Tuning a nanobody against a Bernardetia sorting-domain protein

The target is a T9SS type A sorting domain-containing protein from Bernardetia sp., and the sequence used here may be just one domain of it.

Target sequence: LLVYPNPIQDVVKVKSKDKILAIDILNVQGQVVSSVQNSNTIKLNNVAKGMYLLKVTTDKGIQTKRIVKE

The binder is a nanobody (VHH), which starts as: QVQLVESGGGSVQAGGSLRLSCAASGYTEGILLMAWFRQAPGKGDERVAVIFTEDGVTNYADSVKGRFTISQDNAKNTVYLQMNSLKPEDTALYYCASVSLDPGGRFKTNWGQGTQVTVSS

Predicted starting complex, target first:
């Protein structure tokens, strides 16, 4: 699972060998602040700067990564 | 399910140190981060420190930077808050939280009951 760029300004791209079904961005309190379905790209231009969790749901399972929004 | 139990609170004079512990039990394999919060009388909650369990990266509130350190044990089931150079304004109920991913893929936030820290002049 590749997530770029990190740090992120406006857009996160995800590269996975598995089919991406959803991308969710969570704050450190576990609240979803952005979400997309059936896409490898999610926009964060309306998300405050800080540290977040990225959840990638694929047809083979769920992976998570810490990301930084600048 | 994740249960969180804090310990290590107490009374200390200004300039002193305390070390808080937060032990997680239950489905701890799903924990993604753990955090310390505090609530002082008449104030809202302040996020004090965060640690991301996988890579150990930390983040601190400006009010505690350089004085407090969050860390985790080797099993990543317990986090600590080392509090040095304590000030009366650090007086608060300190509680820990976890963000976890349950087996069904849902995010869960779990909270401990808290441990009181009192710093006197």

The site on the target spans strand residues L26, M51, Y52, L53, K55, I62, T64, K65 and R66 and loop residues V28, Q29 and G30, mixing hydrophobic side chains with positive charges. Numbering runs sequentially along each chain and follows no antibody scheme.

All structures and outcomes here are computed by a prediction model, not measured in an assay. Each mutant is compared with the parent sequence, meaning the best design so far. Substitutions are always in the binder, and target residues are marked as such.

What does L101I do? In CDR3, L101 rests against target K55 and I62.

Result: Predicted binding is essentially unchanged, and the parent stays. I101 only grazes target I62 and T64, which suggests that leucine's exact fit here matters little.

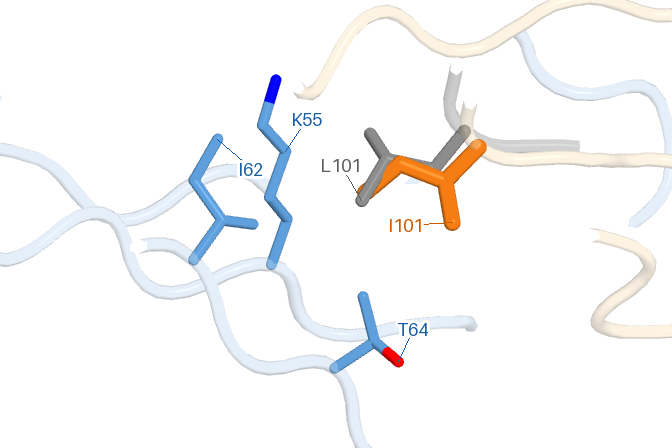
L101I near target K55, I62 and T64, with the old side chain gray, the new one orange and target residues blue. These views use one predicted model apiece and draw its polar contacts as dashes; a bond that most other predictions lack is treated as absent in the text.

What about T58A? This CDR2 threonine just brushes target M51.

Result: The predicted effect is negligible, so the parent is kept. A58 has no consistent contact with the target, and threonine probably had little to lose.

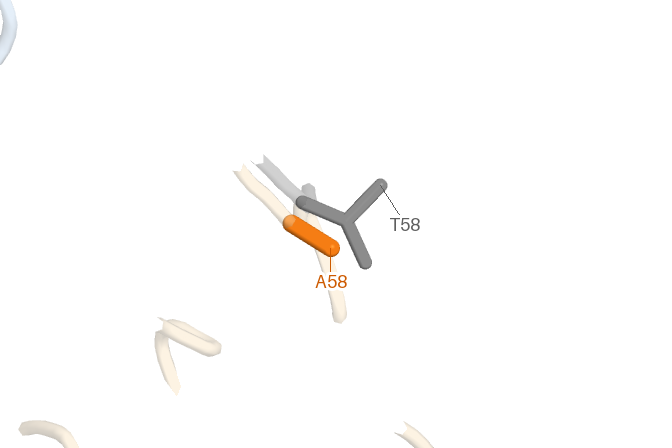
T58A, with no target residue near enough to draw.

How does T58L fare, putting a larger, hydrophobic side chain at that same position beside target M51?

Result: T58L is predicted to boost binding and joins the parent sequence. L58 still only skims target M51. Elsewhere, binder D55 now packs against target R66, while binder L101 loses target K55. The benefit may be indirect, perhaps through how CDR2 sits.

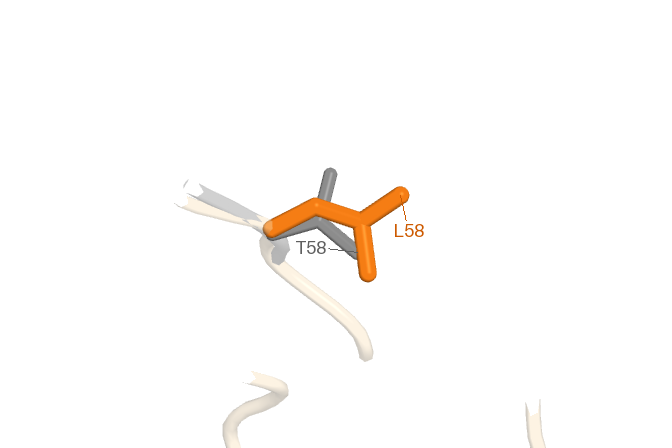
T58L, with no target residue within drawing range.

What happens with V57Q? V57, in CDR2, lies against target M51 and R66.

Result: Predicted binding is reduced, and the substitution is dropped. Q57 keeps target R66 but loses M51, while binder F107 picks up target T64. A polar amide is probably a poorer partner for methionine than valine is.

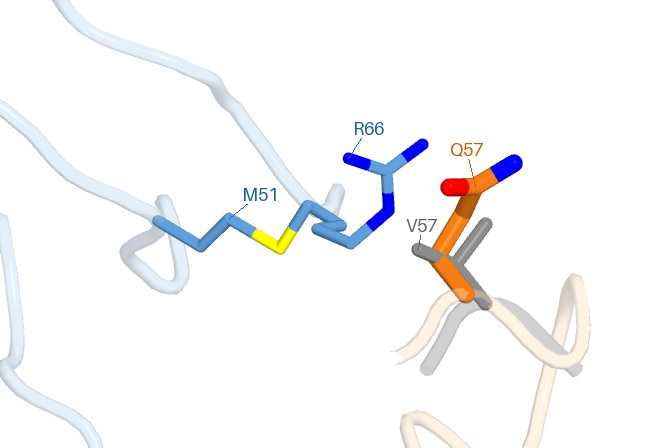
V57Q beside target M51 and R66.

What do E54D and R106D do together? E54 in CDR2 lightly touches target T64, and R106 in CDR3 makes no lasting contact.

Result: The pair is predicted to diminish binding sharply and is discarded. The model cannot place this mutant reliably. The old contacts do not explain so large a loss, and either substitution could be responsible.

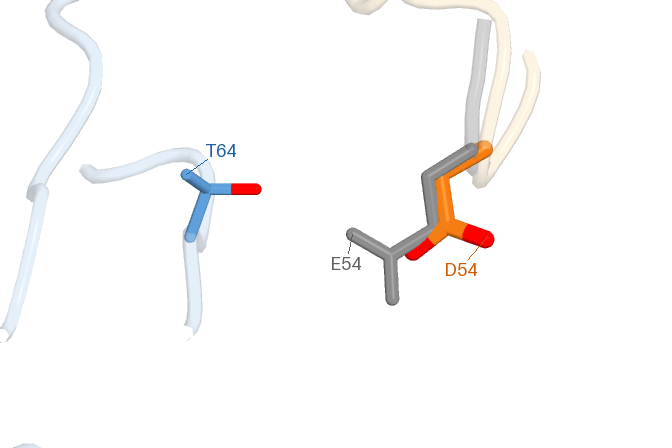
E54D near target T64.

How do V99I and F107K fare? Both are in CDR3, where V99 sits against target Q29 and G30, and F107 against target L26 and K55.

Result: Predicted binding falls steeply, no dependable complex emerges, and the parent stands. A lysine at 107 would bring positive charge near target K55 and L26, while isoleucine might crowd the target loop. The two effects cannot be separated.

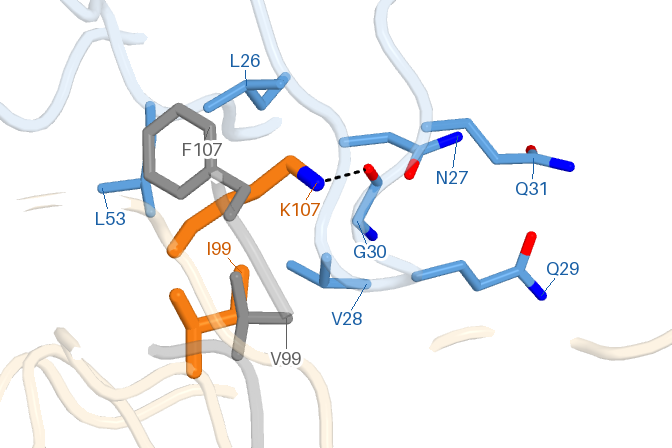
F107K and V99I with target L26, the N27 to Q31 stretch and L53.

What about F52L with T109V? F52 in CDR2 contacts target M51, L53 and R66, and T109 in CDR3 hydrogen-bonds to the backbone of target Q29.

Result: Predicted binding is much reduced, with no trustworthy pose, and neither substitution is kept. Leucine lacks the broad aromatic face, and valine has no hydroxyl for hydrogen bonding. Either loss could matter.

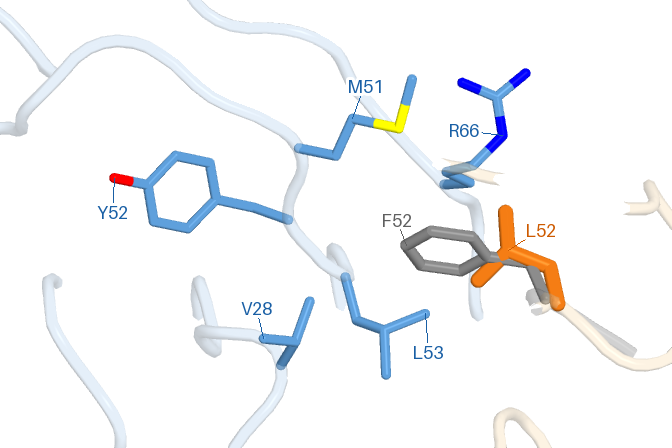
F52L overlaid on the parent's pose, near target M51, L53 and R66.

And F52L paired with L101Q? F52 has the same partners as before, and L101 now leans on target I62.

Result: This mutant also suffers a large predicted loss, has no settled position and is set aside. Recurrence makes F52L a suspect, although a polar glutamine beside target I62 may contribute.

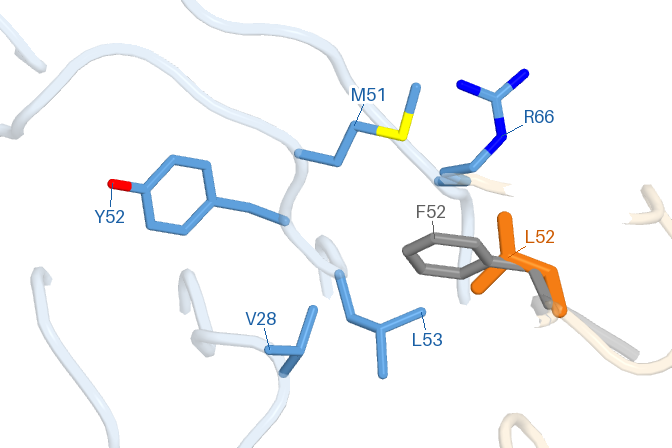
F52L mapped onto the parent's pose, among target V28, M51, Y52, L53 and R66.

What do L32K and F107V do? L32 in CDR1 rests on target L53, and F107 on target L26 and K55.

Result: Predicted binding is greatly improved, and both enter the parent sequence. K32 still packs against target L53, presumably through its hydrocarbon stem. V107 keeps target L26 and K55 and adds G30, while binder L101 regains target K55. A compact hydrophobic residue may let CDR3 settle closer, but neither substitution can take sole credit.

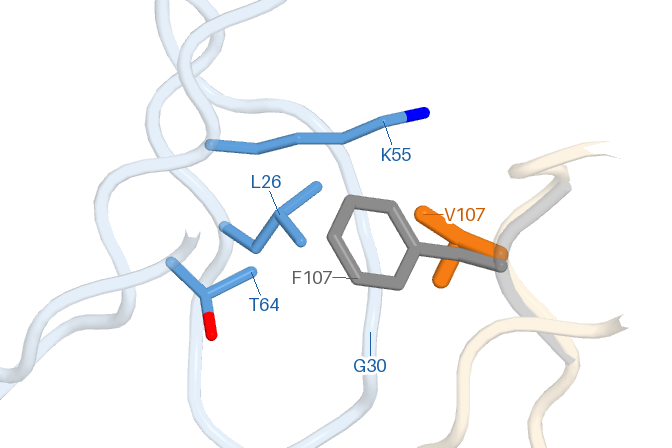
F107V with target L26, G30, K55 and T64.

How do M34R, T53I and G104R fare? These positions lie in CDR1, CDR2 and CDR3 respectively, and none touches the target consistently.

Result: The trio is predicted to boost binding and is carried forward. R34 and I53 still make no steady contact, R104 grazes target I62, and binder F37 gains packing against target V28. These small shifts do not clearly explain the gain or identify its source.

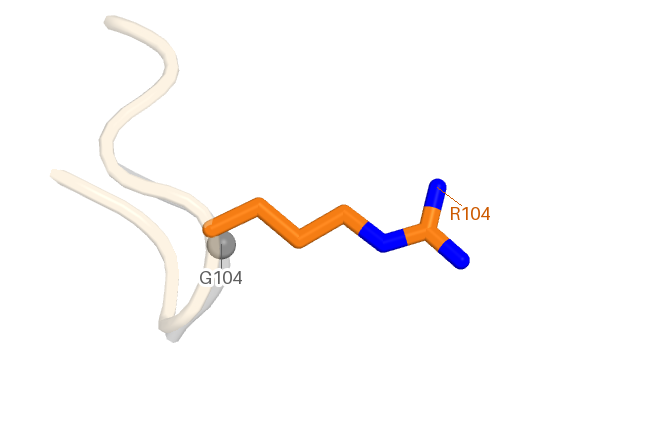
G104R, with no target residue close enough to show.

What happens with F52L, E54M and R104E? F52 covers target M51, L53 and R66, E54 now forms a salt bridge with target K65, and R104 brushes target I62.

Result: Predicted binding drops heavily, leaving no credible pose, so the parent is retained. The mutant removes an aromatic ring and a salt bridge and reverses a charge. This fits the suspicion about F52L without isolating it.

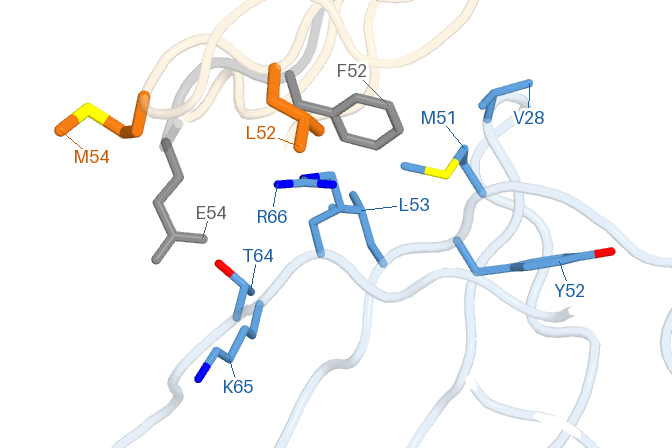
F52L and E54M near target M51, L53, K65 and R66.

What about V99S with G105Q? V99 packs against target Q29 and G30, and G105 in CDR3 makes a backbone hydrogen bond to target K55.

Result: The model predicts far weaker binding and finds no reliable arrangement, so both are dropped. Serine offers less packing surface, and replacing glycine may disfavor the backbone shape behind that hydrogen bond.

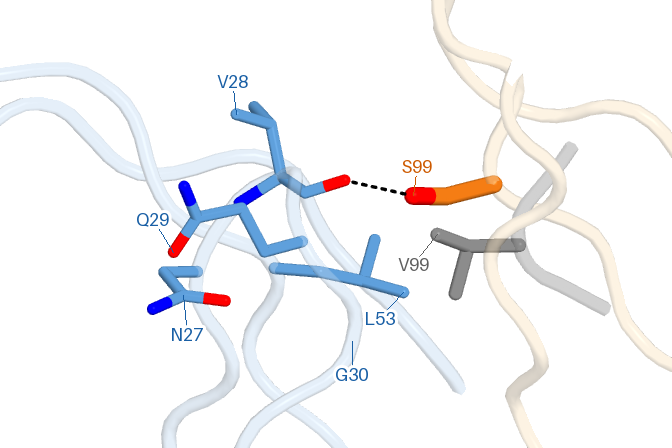
V99S beside target N27, V28, Q29, G30 and L53.

How do D55S and N59S fare? In CDR2, D55 packs against target R66 and forms a salt bridge with it, while N59 lies against target M51.

Result: Predicted binding is strongly reduced, the placement is uncertain, and the parent stays. Serine cannot supply the negative charge for R66, and at 59 it may be too short to reach M51.

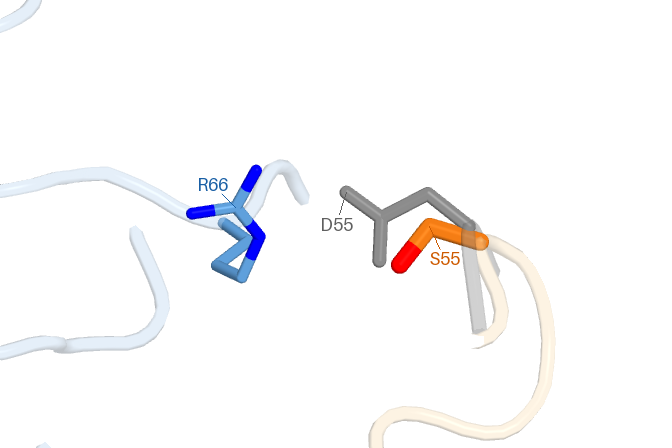
D55S superimposed on the parent's pose, next to target R66.

What do E54Q and D55G do? E54 pairs with target K65, and D55 with target R66.

Result: Together they are predicted to diminish binding severely, with no convincing complex, and are not kept. Both negative charges facing this basic patch disappear, a plausible cause, though glycine may also loosen the loop.

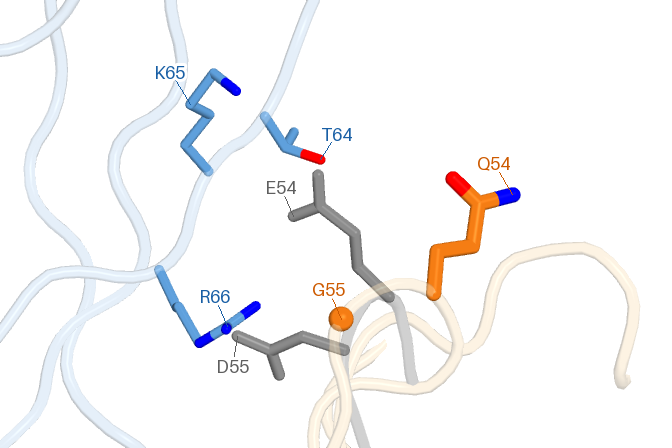
D55G and E54Q near target T64, K65 and R66.

What happens with V99D and V107T? V99 contacts target Q29 and G30, and V107 contacts target L26 and G30.

Result: A large predicted loss and an unresolved pose leave the parent in place. Both substitutions put polar groups where valines packed, and shielding such groups from water is probably costly.

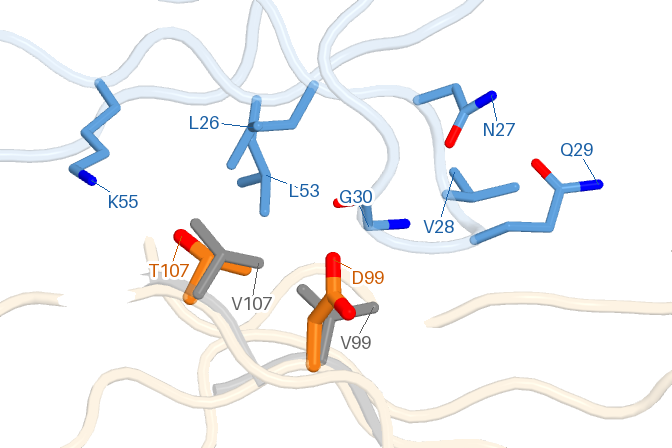
V99D and V107T laid over the parent's pose, near target L26, Q29, G30 and K55.

How do R104Q and V107D fare? R104 skims target I62, and V107 rests against target L26 and G30.

Result: Predicted binding is far lower, no pose is dependable, and the mutant is discarded. Aspartate seems ill suited to packing against leucine, even with target K55 nearby, though R104Q may share the blame.

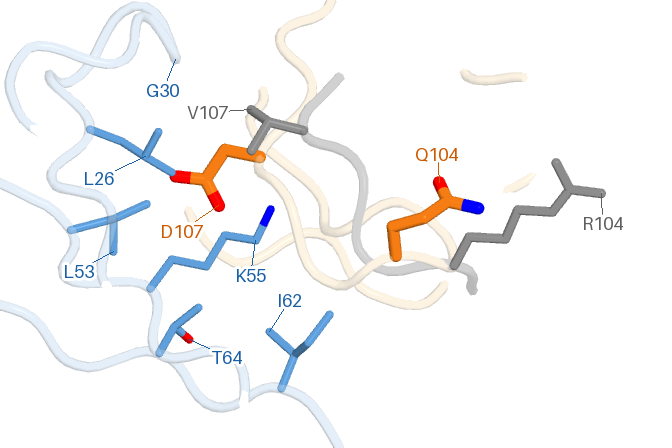
V107D and R104Q placed on the parent's pose, near target L26, G30, K55 and I62.

The best design overall carries L32K, M34R, T53I, T58L, G104R and F107V. Its predicted binding is much improved over the start, and its interface is modelled with confidence.

Final sequence: QVQLVESGGGSVQAGGSLRLSCAASGYTEGIKLRAWFRQAPGKGDERVAVIFIEDGVLNYADSVKGRFTISQDNAKNTVYLQMNSLKPEDTALYYCASVSLDPRGRVKTNWGQGTQVTVSS

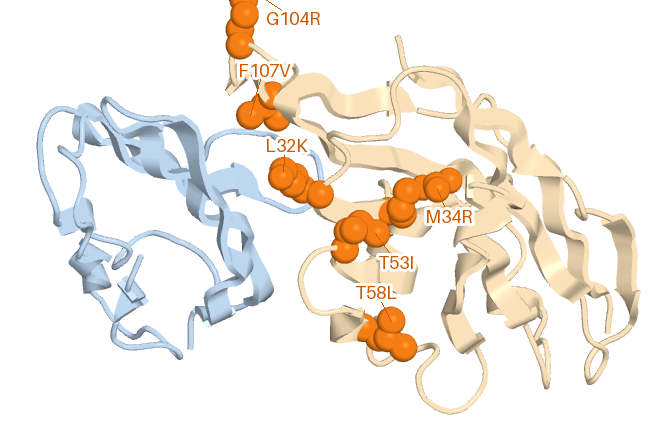
The whole final complex, with the target pale blue, the binder pale orange and side chains that differ from the start as orange spheres.

So what does this target want from a binder? In CDR2, the predictions favor aromatic F52 over target M51, L53 and R66, hydrophobic V57 beside target M51, and acidic E54 and D55 facing target K65 and R66. Binder N59 adds packing on target M51, and leucine is preferred at 58 despite little direct contact.

In CDR3, they favor compact valines at 99 and 107, against target Q29, G30 and L26. Glycine at 105 and threonine at 109 preserve hydrogen bonds to target K55 and Q29, while 101 accepts leucine or isoleucine. Binder K32, L33, F37, R47, V50 and W111 complete the packing around target V28, Q29 and L53, although of these only position 32 is varied.

The predictions argue against glutamine at 57. They also disfavor mutants that swap F52 for leucine, remove the CDR2 acids or shorten E54, alter V99, or put a polar or charged residue at 107. Those warnings come from combined substitutions, so each position's share remains uncertain.